Biochemist: The target is a type II toxin-antitoxin system PemK/MazF family toxin.

Target sequence: MIRGAVYRVDLGDPRGHEQGGRRYGVVLSPTNMPWSVATIVPTSTSAQRAIFRPVLEIAGQETVLLVDQLRAIDTDYVVGEPVDFLLRDDLDALERTVQSYLGII

Starting nanobody, numbered sequentially: QVQLVESGGGLVQAGGSLRLSCAASGNISSIKMMGWYRQTPGSQRELVATIQDDDFDDAGNTNYVDSVKGRFTISGDNAKNTVYLQMSSLKPEDTAVYYCNLKSRIRDTTFYDNYWGQGTQVTVSS

Backbone model:
């Protein structure tokens, strides 16, 4: 798994208001970790926008990045190879949004 | 506007090598990423490799899909506004039309203009 790469992910059945189903996810965990778990930001083309949800073009579509649903997933639920890679500037912006959302600044 | 012209495709035996080139012309001062994609009939176009760097003359931030890691190398030549894909240890499953992609940022947005080349056929015979 590559930090800043966009993968297809299968989140399964949604629980409550959590995002579920098949969608893209942006990997934020370190590149090439020998671990069976990755940390991702799920995406949606239809989710409500908010200040903690950056909007980027992913795979040719305007896409909302659900920082508020940042989660770990088993890499077995990652489907295939990367479909896109974030620009460095966009990855930097996403990282700052995660920091702000988590109150780490 | 940006135009992309690919070259270097052809027929090669398995285990062989090819070097693809993609020359960009037009207003290229806003390039954010270039990459190579490939497509077989009946399938979606799939990502192969990307390079993003303000200076393509150096090995920039390069990324590869796992199926080509260690066999393919993406590089750039900023003086020629050209990106290359050096393909080695070619396999029949690498047979596809290879497309060059260039992403530039639309001003004051998070969207890209995507430019595509015409495609160049790579055929790897067993």
């Amino acid at each position: 798994m590559i930090r800043g790469a966009v993968y297809r992910v299968d989140l399964g059945d949604p629980r409550g208001h959590e995002q579920g189903g098949r969608r893209y996810g942006v990997v934020l965990s370190p590149t090439n970790m020998p671990w069976s778990v990755a940390t991702i930001v799920p995406t949606s083309t239809s989710a409500q926008r908010a200040i903690f949800r950056p909007v980027l073009e992913i795979a040719g579509q305007e896409t909302v990045l659900l920082v508020d649903q940042l989660r770990a997933i088993d890499t077995d639920y990652v489907v295939g190879e990367p479909v896109d890679f974030l620009l460095r500037d966009d990855l930097d912006a996403l990282e700052r949004t995660v920091q702000s959302y988590l109150g780490i600044i | 506007q940006v135009q992309l012209v690919e070259s270097g495709g052809g027929l090669v035996q398995a285990g062989g090598s090819l070097r693809l080139s993609c020359a960009a012309s037009g207003n290229i001062s806003s390039i954010k990423m270039m990459g190579w994609y490939r497509q077989t009939p009946g399938s979606q176009r799939e990502l192969v490799a990307t390079i993003q760097d303000d200076d393509f003359d150096d090995a920039g931030n390069t990324n590869y899909v796992d199926s080509v890691k260690g066999r393919f190398t993406i590089s750039g030549d900023n003086a020629k506004n050209t990106v290359y894909l050096q393909m080695s240890s070619l396999k029949p499953e690498d047979t596809a039309v290879y497309y060059c992609n260039l992403k530039s940022r639309i001003r004051d947005t998070t969207f890209y203009d995507n430019y595509w080349g015409q495609g160049t056929q790579v055929t790897v015979s067993s």

Structural biologist: All structures and changes in binding here are computed, not measured.

Biochemist: Were the binder to carry M33Y and Q52R, how would it fare against the starting design?

Structural biologist: Likely worse. Originally, the binder's M33 in CDR1 and Q52 in CDR2 both rest against target L87, and Q52 hydrogen-bonds to the backbone of target L86 and R88. The mutant has no reliable pose. Tyrosine may crowd L87, or arginine may repel R88, but the two effects cannot be separated.

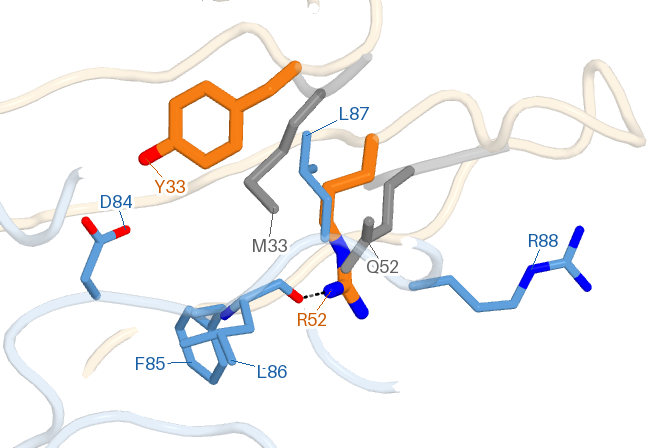
Q52R and M33Y near target L86, L87 and R88, with old side chains in gray, new ones in orange and target residues in blue. In every panel, a dashed line is a polar contact in that particular model; some don't hold up in repeat predictions, and the text doesn't count them.

Biochemist: Q52I with Y112F: good idea or bad idea for binding?

Structural biologist: Bad idea; predicted binding drops. The binder's Y112, in CDR3, lies against target E57 and L87 and makes a backbone hydrogen bond to E57. Phenylalanine keeps the ring, while isoleucine cannot make Q52's side-chain hydrogen bonds. Lost polarity could matter at either position, though the mutant's placement is too uncertain to tell.

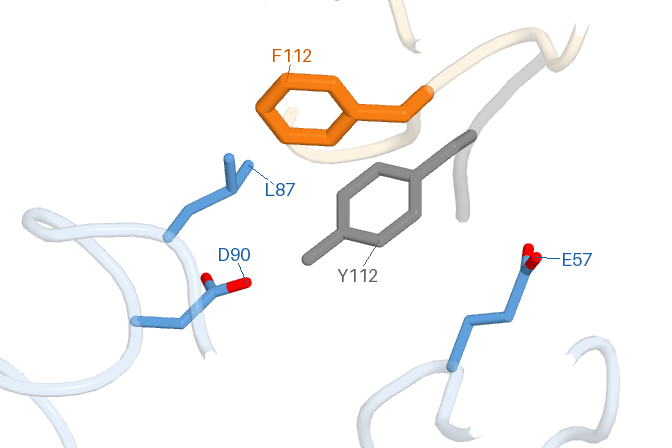
Y112F laid onto the earlier design's pose, near target E57, L87 and D90.

Biochemist: Should the R105K, N114A mutant bind worse than the best design so far?

Structural biologist: Yes, it is predicted to, and it finds no dependable pose. In the binder's CDR3, R105 forms a salt bridge with target D90, and N114 hydrogen-bonds to target E57. Lysine keeps the charge with less reach and fewer hydrogen-bond donors, and alanine has no polar side chain. Either could be responsible.

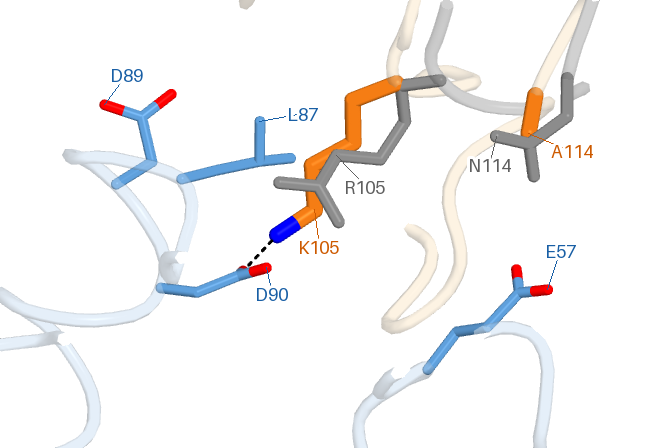
R105K and N114A near target E57 and D90.

Biochemist: Is R105M with F111Y expected to keep, gain or lose binding?

Structural biologist: Likely to lose it. Methionine removes the charge that pairs with target D90, while tyrosine adds a hydroxyl to the binder's F111, a CDR3 ring lying against target E62. Giving up the salt bridge is a plausible cost, but the new contacts are uncertain and both substitutions remain suspects.

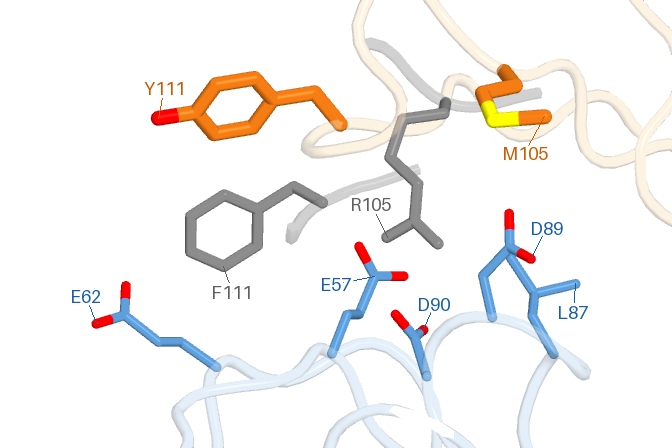
F111Y and R105M laid onto the earlier design's pose, near target E57, E62 and D90.

Biochemist: I only want mutants that improve binding. Does F111R qualify?

Structural biologist: It doesn't; predicted binding is about flat. Arginine might seem suited to target E57 and E62, yet it only grazes them, whereas phenylalanine sits against E62. Elsewhere, binder Q52 gains contact with target R88, and binder K103 forms a salt bridge with target D84, perhaps offsetting the lost packing. The starting design stays.

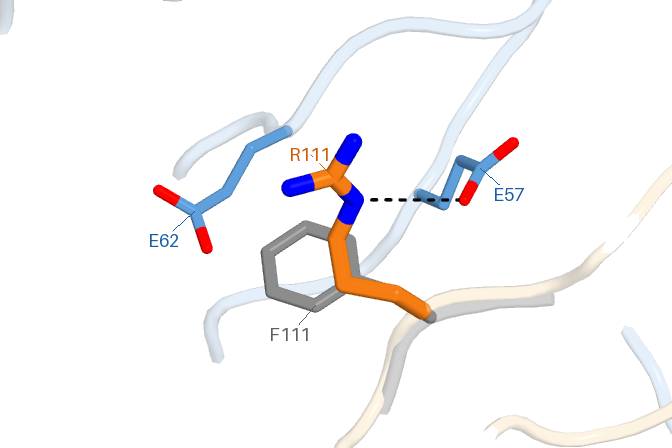
F111R beside target E57 and E62.

Biochemist: How would a binder carrying F111N and Y112H fare?

Structural biologist: Likely worse than the best design so far. Two neighboring CDR3 aromatics, which cover target E62, E57 and L87, become smaller and more polar. That may leave too little surface to seat the loop, though no trustworthy pose shows it.

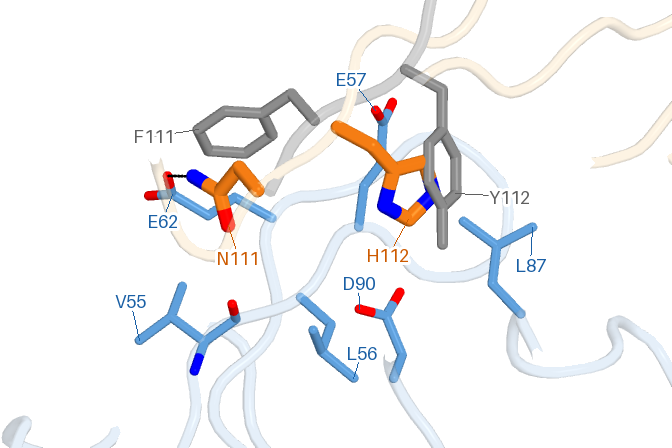
Y112H and F111N near target E57, E62 and L87.

Biochemist: R105K with N114S: good or bad for binding?

Structural biologist: Bad, by prediction, and again the binding geometry is unresolved. Serine can hydrogen-bond, but may be too short to replace the binder's N114 at target E57. Both this mutant and the alanine version carry R105K, so a poorer pairing with target D90 could equally explain them.

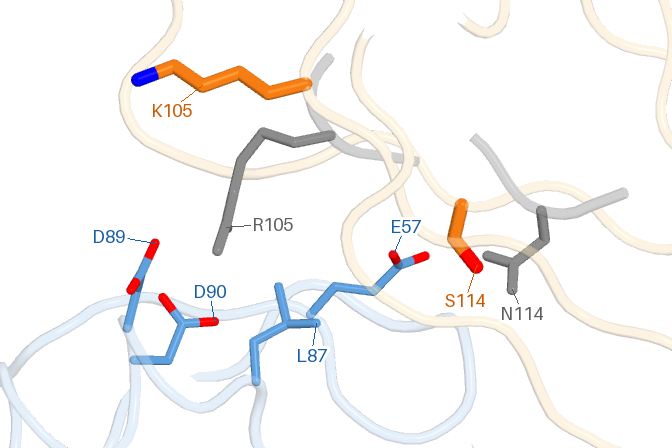
R105K and N114S near target E57 and D90.

Biochemist: Should K32S with Q52E bind worse than the best design so far?

Structural biologist: No, it should bind better in the model, and both substitutions carry forward. The binder's S32, in CDR1, touches target L87 as lysine does. Binder E52 keeps its contact with L87 and its hydrogen bond to the target's R88 backbone, but loses the one to L86. Binder K103 also gains a salt bridge with target D84. A more negative surface may suit nearby R88, though neither substitution is isolated here.

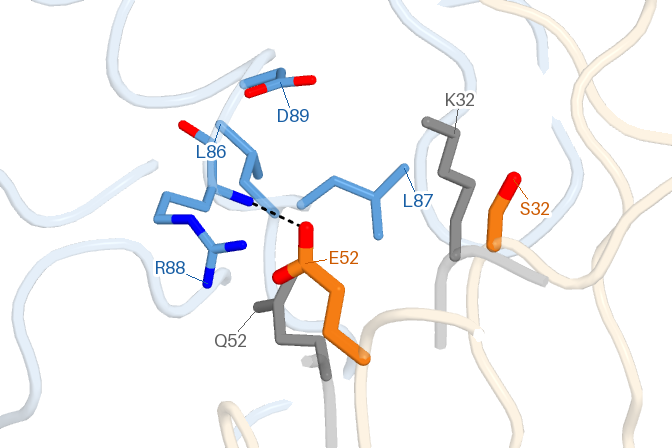
Q52E and K32S near target L86, L87 and R88.

Biochemist: Would adding S32A and Y112T keep, gain or lose binding?

Structural biologist: Likely to lose a great deal, with no convincing pose. In the best design so far, binder S32 touches target L87, while Y112 spans target E57 and L87 and now also hydrogen-bonds to target D90. Threonine is probably too short to do all that, although alanine may contribute to the loss.

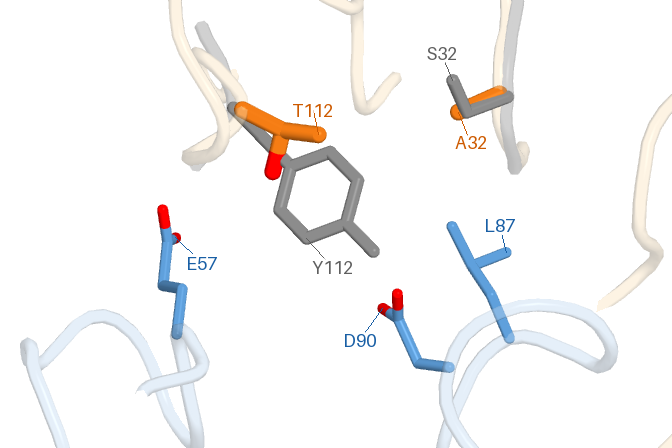
Y112T and S32A laid onto the earlier design's pose, near target E57, L87 and D90.

Biochemist: Does F111L qualify as an improvement?

Structural biologist: It qualifies; predicted binding goes up, and leucine is kept. It sits against target E57 and E62, as phenylalanine does in the preceding design, while the salt bridge from binder K103 to target D84 disappears. Leucine may fit the glutamates' carbon stems more comfortably, but the contacts alone don't explain the gain.

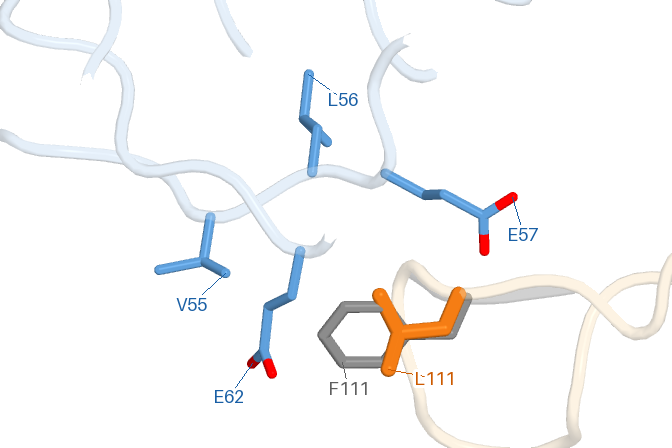
F111L among target V55, L56, E57 and E62.

Biochemist: Were the binder then to carry L111Y, how would it fare?

Structural biologist: Likely far worse. Leucine's fit against target E57 and E62 gives way to a complex that cannot be placed with confidence. A rigid ring extended by a hydroxyl may be hard to accommodate. Length alone seems an unlikely cause, since flexible arginine is tolerated here in the starting design.

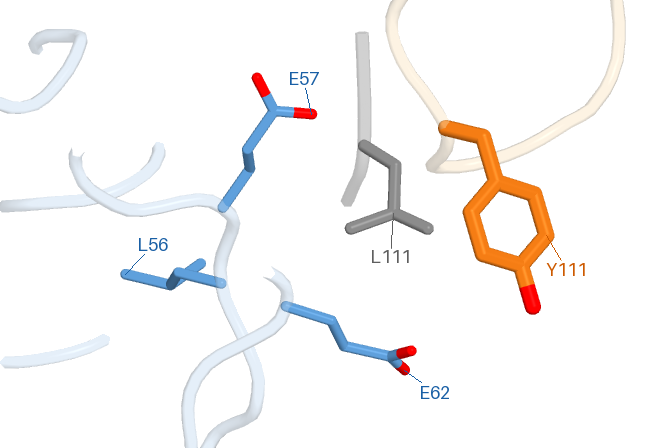
L111Y laid onto the earlier design's pose, near target L56, E57 and E62.

Biochemist: T50N with R105Y: good idea or bad?

Structural biologist: Bad idea; computed binding falls steeply, and no clear pose emerges. The binder's T50, in CDR2, only brushes target F85, whereas R105 pairs with target D90. Tyrosine cannot supply that charge. Every mutant so far that replaces R105 fares worse, but each also carries a second substitution.

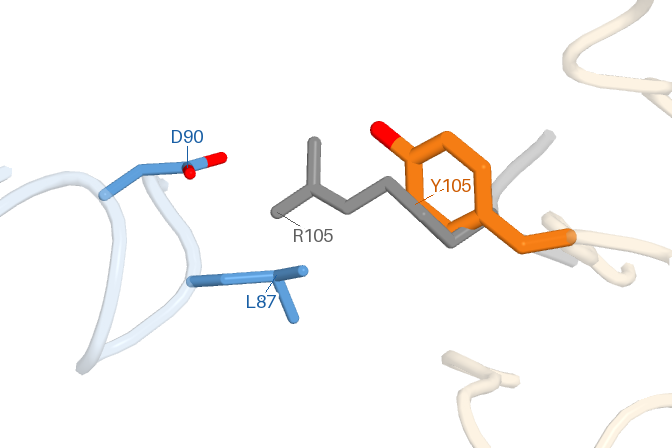
R105Y laid onto the earlier design's pose, near target L87 and D90.

Biochemist: Should D53K with K103R bind worse than the best design so far?

Structural biologist: No, it is expected to bind better, and both carry forward. Binder position 53, in CDR2, makes no lasting target contact with either residue. In CDR3, K103 barely reaches target E57, whereas R103 forms a salt bridge with target D84. Arginine's longer reach and broad charged tip may secure a pairing that lysine makes only in some designs. An indirect contribution from D53K remains possible.

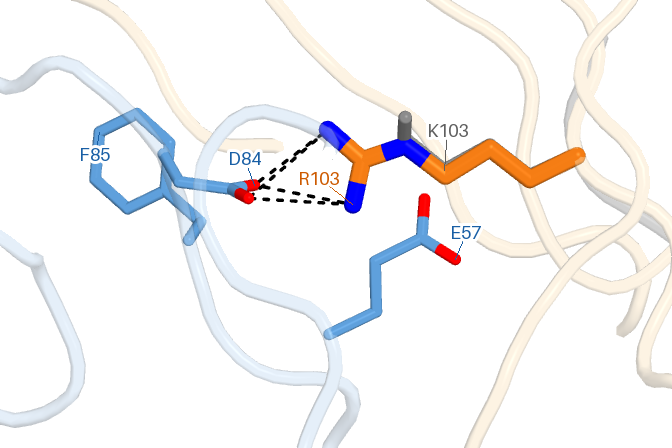
K103R near target E57, D84 and F85.

Biochemist: Is N114W expected to keep, gain or lose binding?

Structural biologist: Likely to keep it. Tryptophan, whose ring NH is also a donor, preserves the hydrogen bond to target E57 and adds packing against E57 and target G60. Binder T110 also gains a backbone-to-backbone hydrogen bond with E57. The extra contacts bring no clear predicted benefit, so asparagine stays.

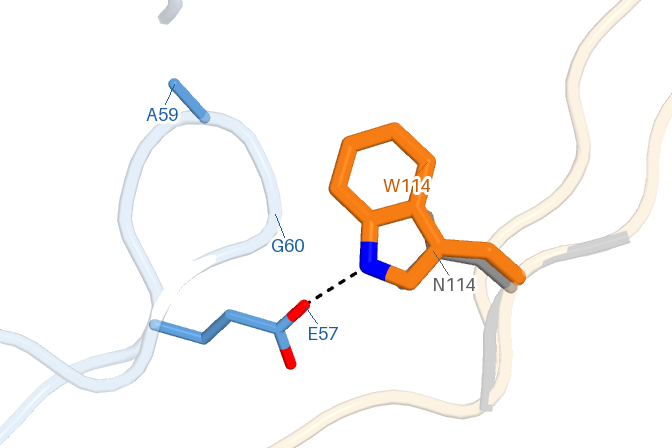
N114W beside target E57, A59 and G60.

Biochemist: Does R103H make the cut for improved binding?

Structural biologist: It doesn't; predicted binding goes down sharply. Histidine, shorter and mostly uncharged, gives up the salt bridge to target D84 and instead touches and hydrogen-bonds to target E57. Binder E52 loses contact with target L87, binder N61 with target R88, and binder T110 its hydrogen bond to the target's V55 backbone. Binder D66 also comes close to the like-charged target E81. This suggests that R103 helps position the whole interface.

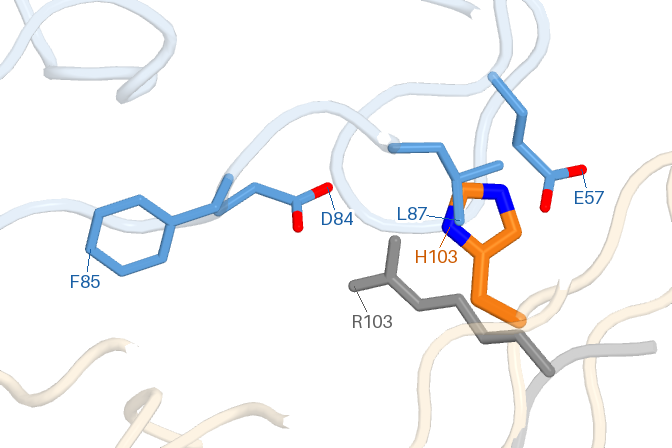
R103H near target E57, D84, F85 and L87.

Biochemist: How would the binder fare with T50A and L111F?

Structural biologist: Likely worse than the best design so far. Binder A50 only skims target F85, just as threonine does. Phenylalanine touches target V55 and L56 as well as E57 and E62, so it covers more than leucine without any predicted reward. That agrees with the earlier preference for leucine, though T50A may share the blame.

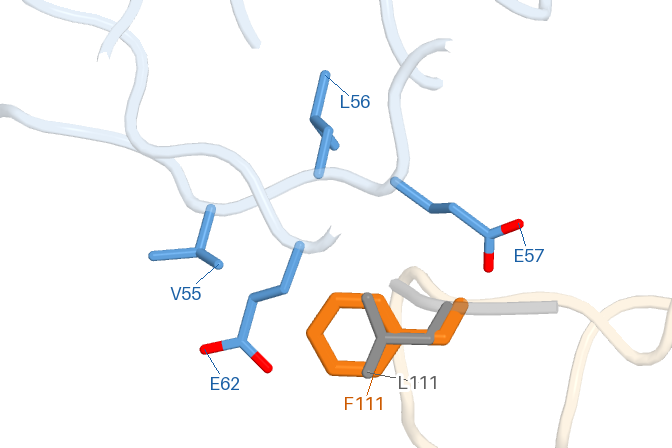
L111F among target V55, L56, E57 and E62.

Biochemist: S32K: good idea or bad for binding?

Structural biologist: Neither, really; predicted binding holds steady, and serine stays. Lysine rests against target L87, which serine by now hardly touches, but the salt bridge between binder D55 and target R88 is lost. The two changes may cancel. This hints that Q52E drives the earlier paired gain, although the surrounding sequence now differs.

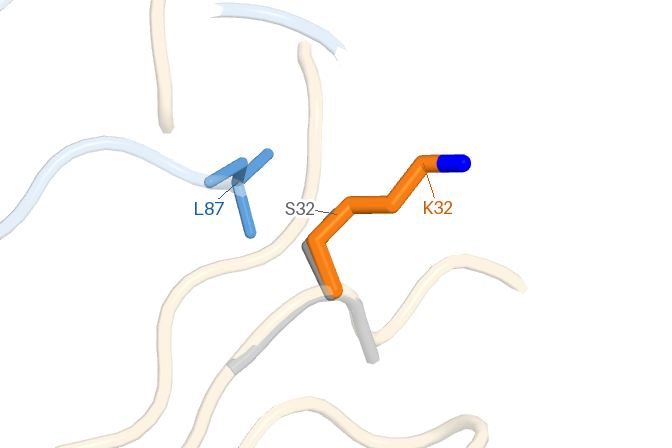
S32K beside target L87.

Biochemist: Which design comes out best overall?

Structural biologist: The one carrying K32S, Q52E, D53K, K103R and F111L. It is predicted to bind far better than the starting design, with moderate confidence in its interface.

Its sequence is: QVQLVESGGGLVQAGGSLRLSCAASGNISSISMMGWYRQTPGSQRELVATIEKDDFDDAGNTNYVDSVKGRFTISGDNAKNTVYLQMSSLKPEDTAVYYCNLRSRIRDTTLYDNYWGQGTQVTVSS

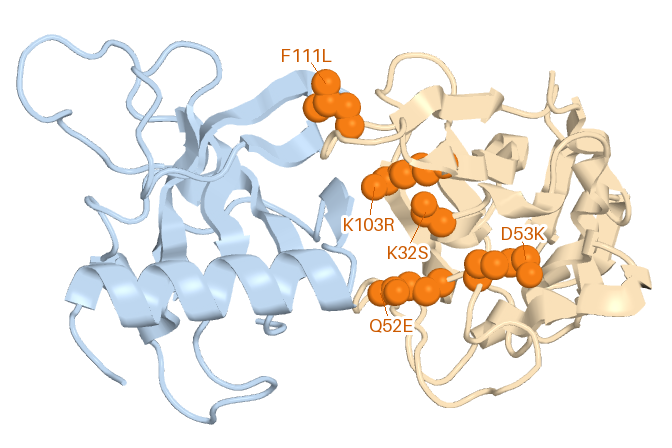
The whole final complex, with the target in pale blue, the binder in pale orange and side chains that differ from the start as orange spheres.

Biochemist: What does this target want from a binder?

Structural biologist: The predictions favor complementary charges around a hydrophobic patch. Binder arginines at 103 and 105 pair with target D84 and D90, while binder E52 and D55 form salt bridges with target R88. Binder M33, E52 and Y112 cover target L87. From the binder's framework, L47 lies against target V83, D84 and F85, and D66 and S67 hydrogen-bond to target E81, although no mutant tests those positions.

Along the target's strand around E57, the predictions favor leucine at binder position 111, the existing tyrosine at 112 and a hydrogen-bond donor at 114, either asparagine or tryptophan. Binder position 32 accepts serine or lysine.

They argue most clearly against histidine at binder position 103 and tyrosine at 111. Replacing R105 or Y112, or putting arginine or isoleucine at 52, also looks unfavorable, though that evidence comes only from paired substitutions. Extra contact alone does not reliably improve predicted binding.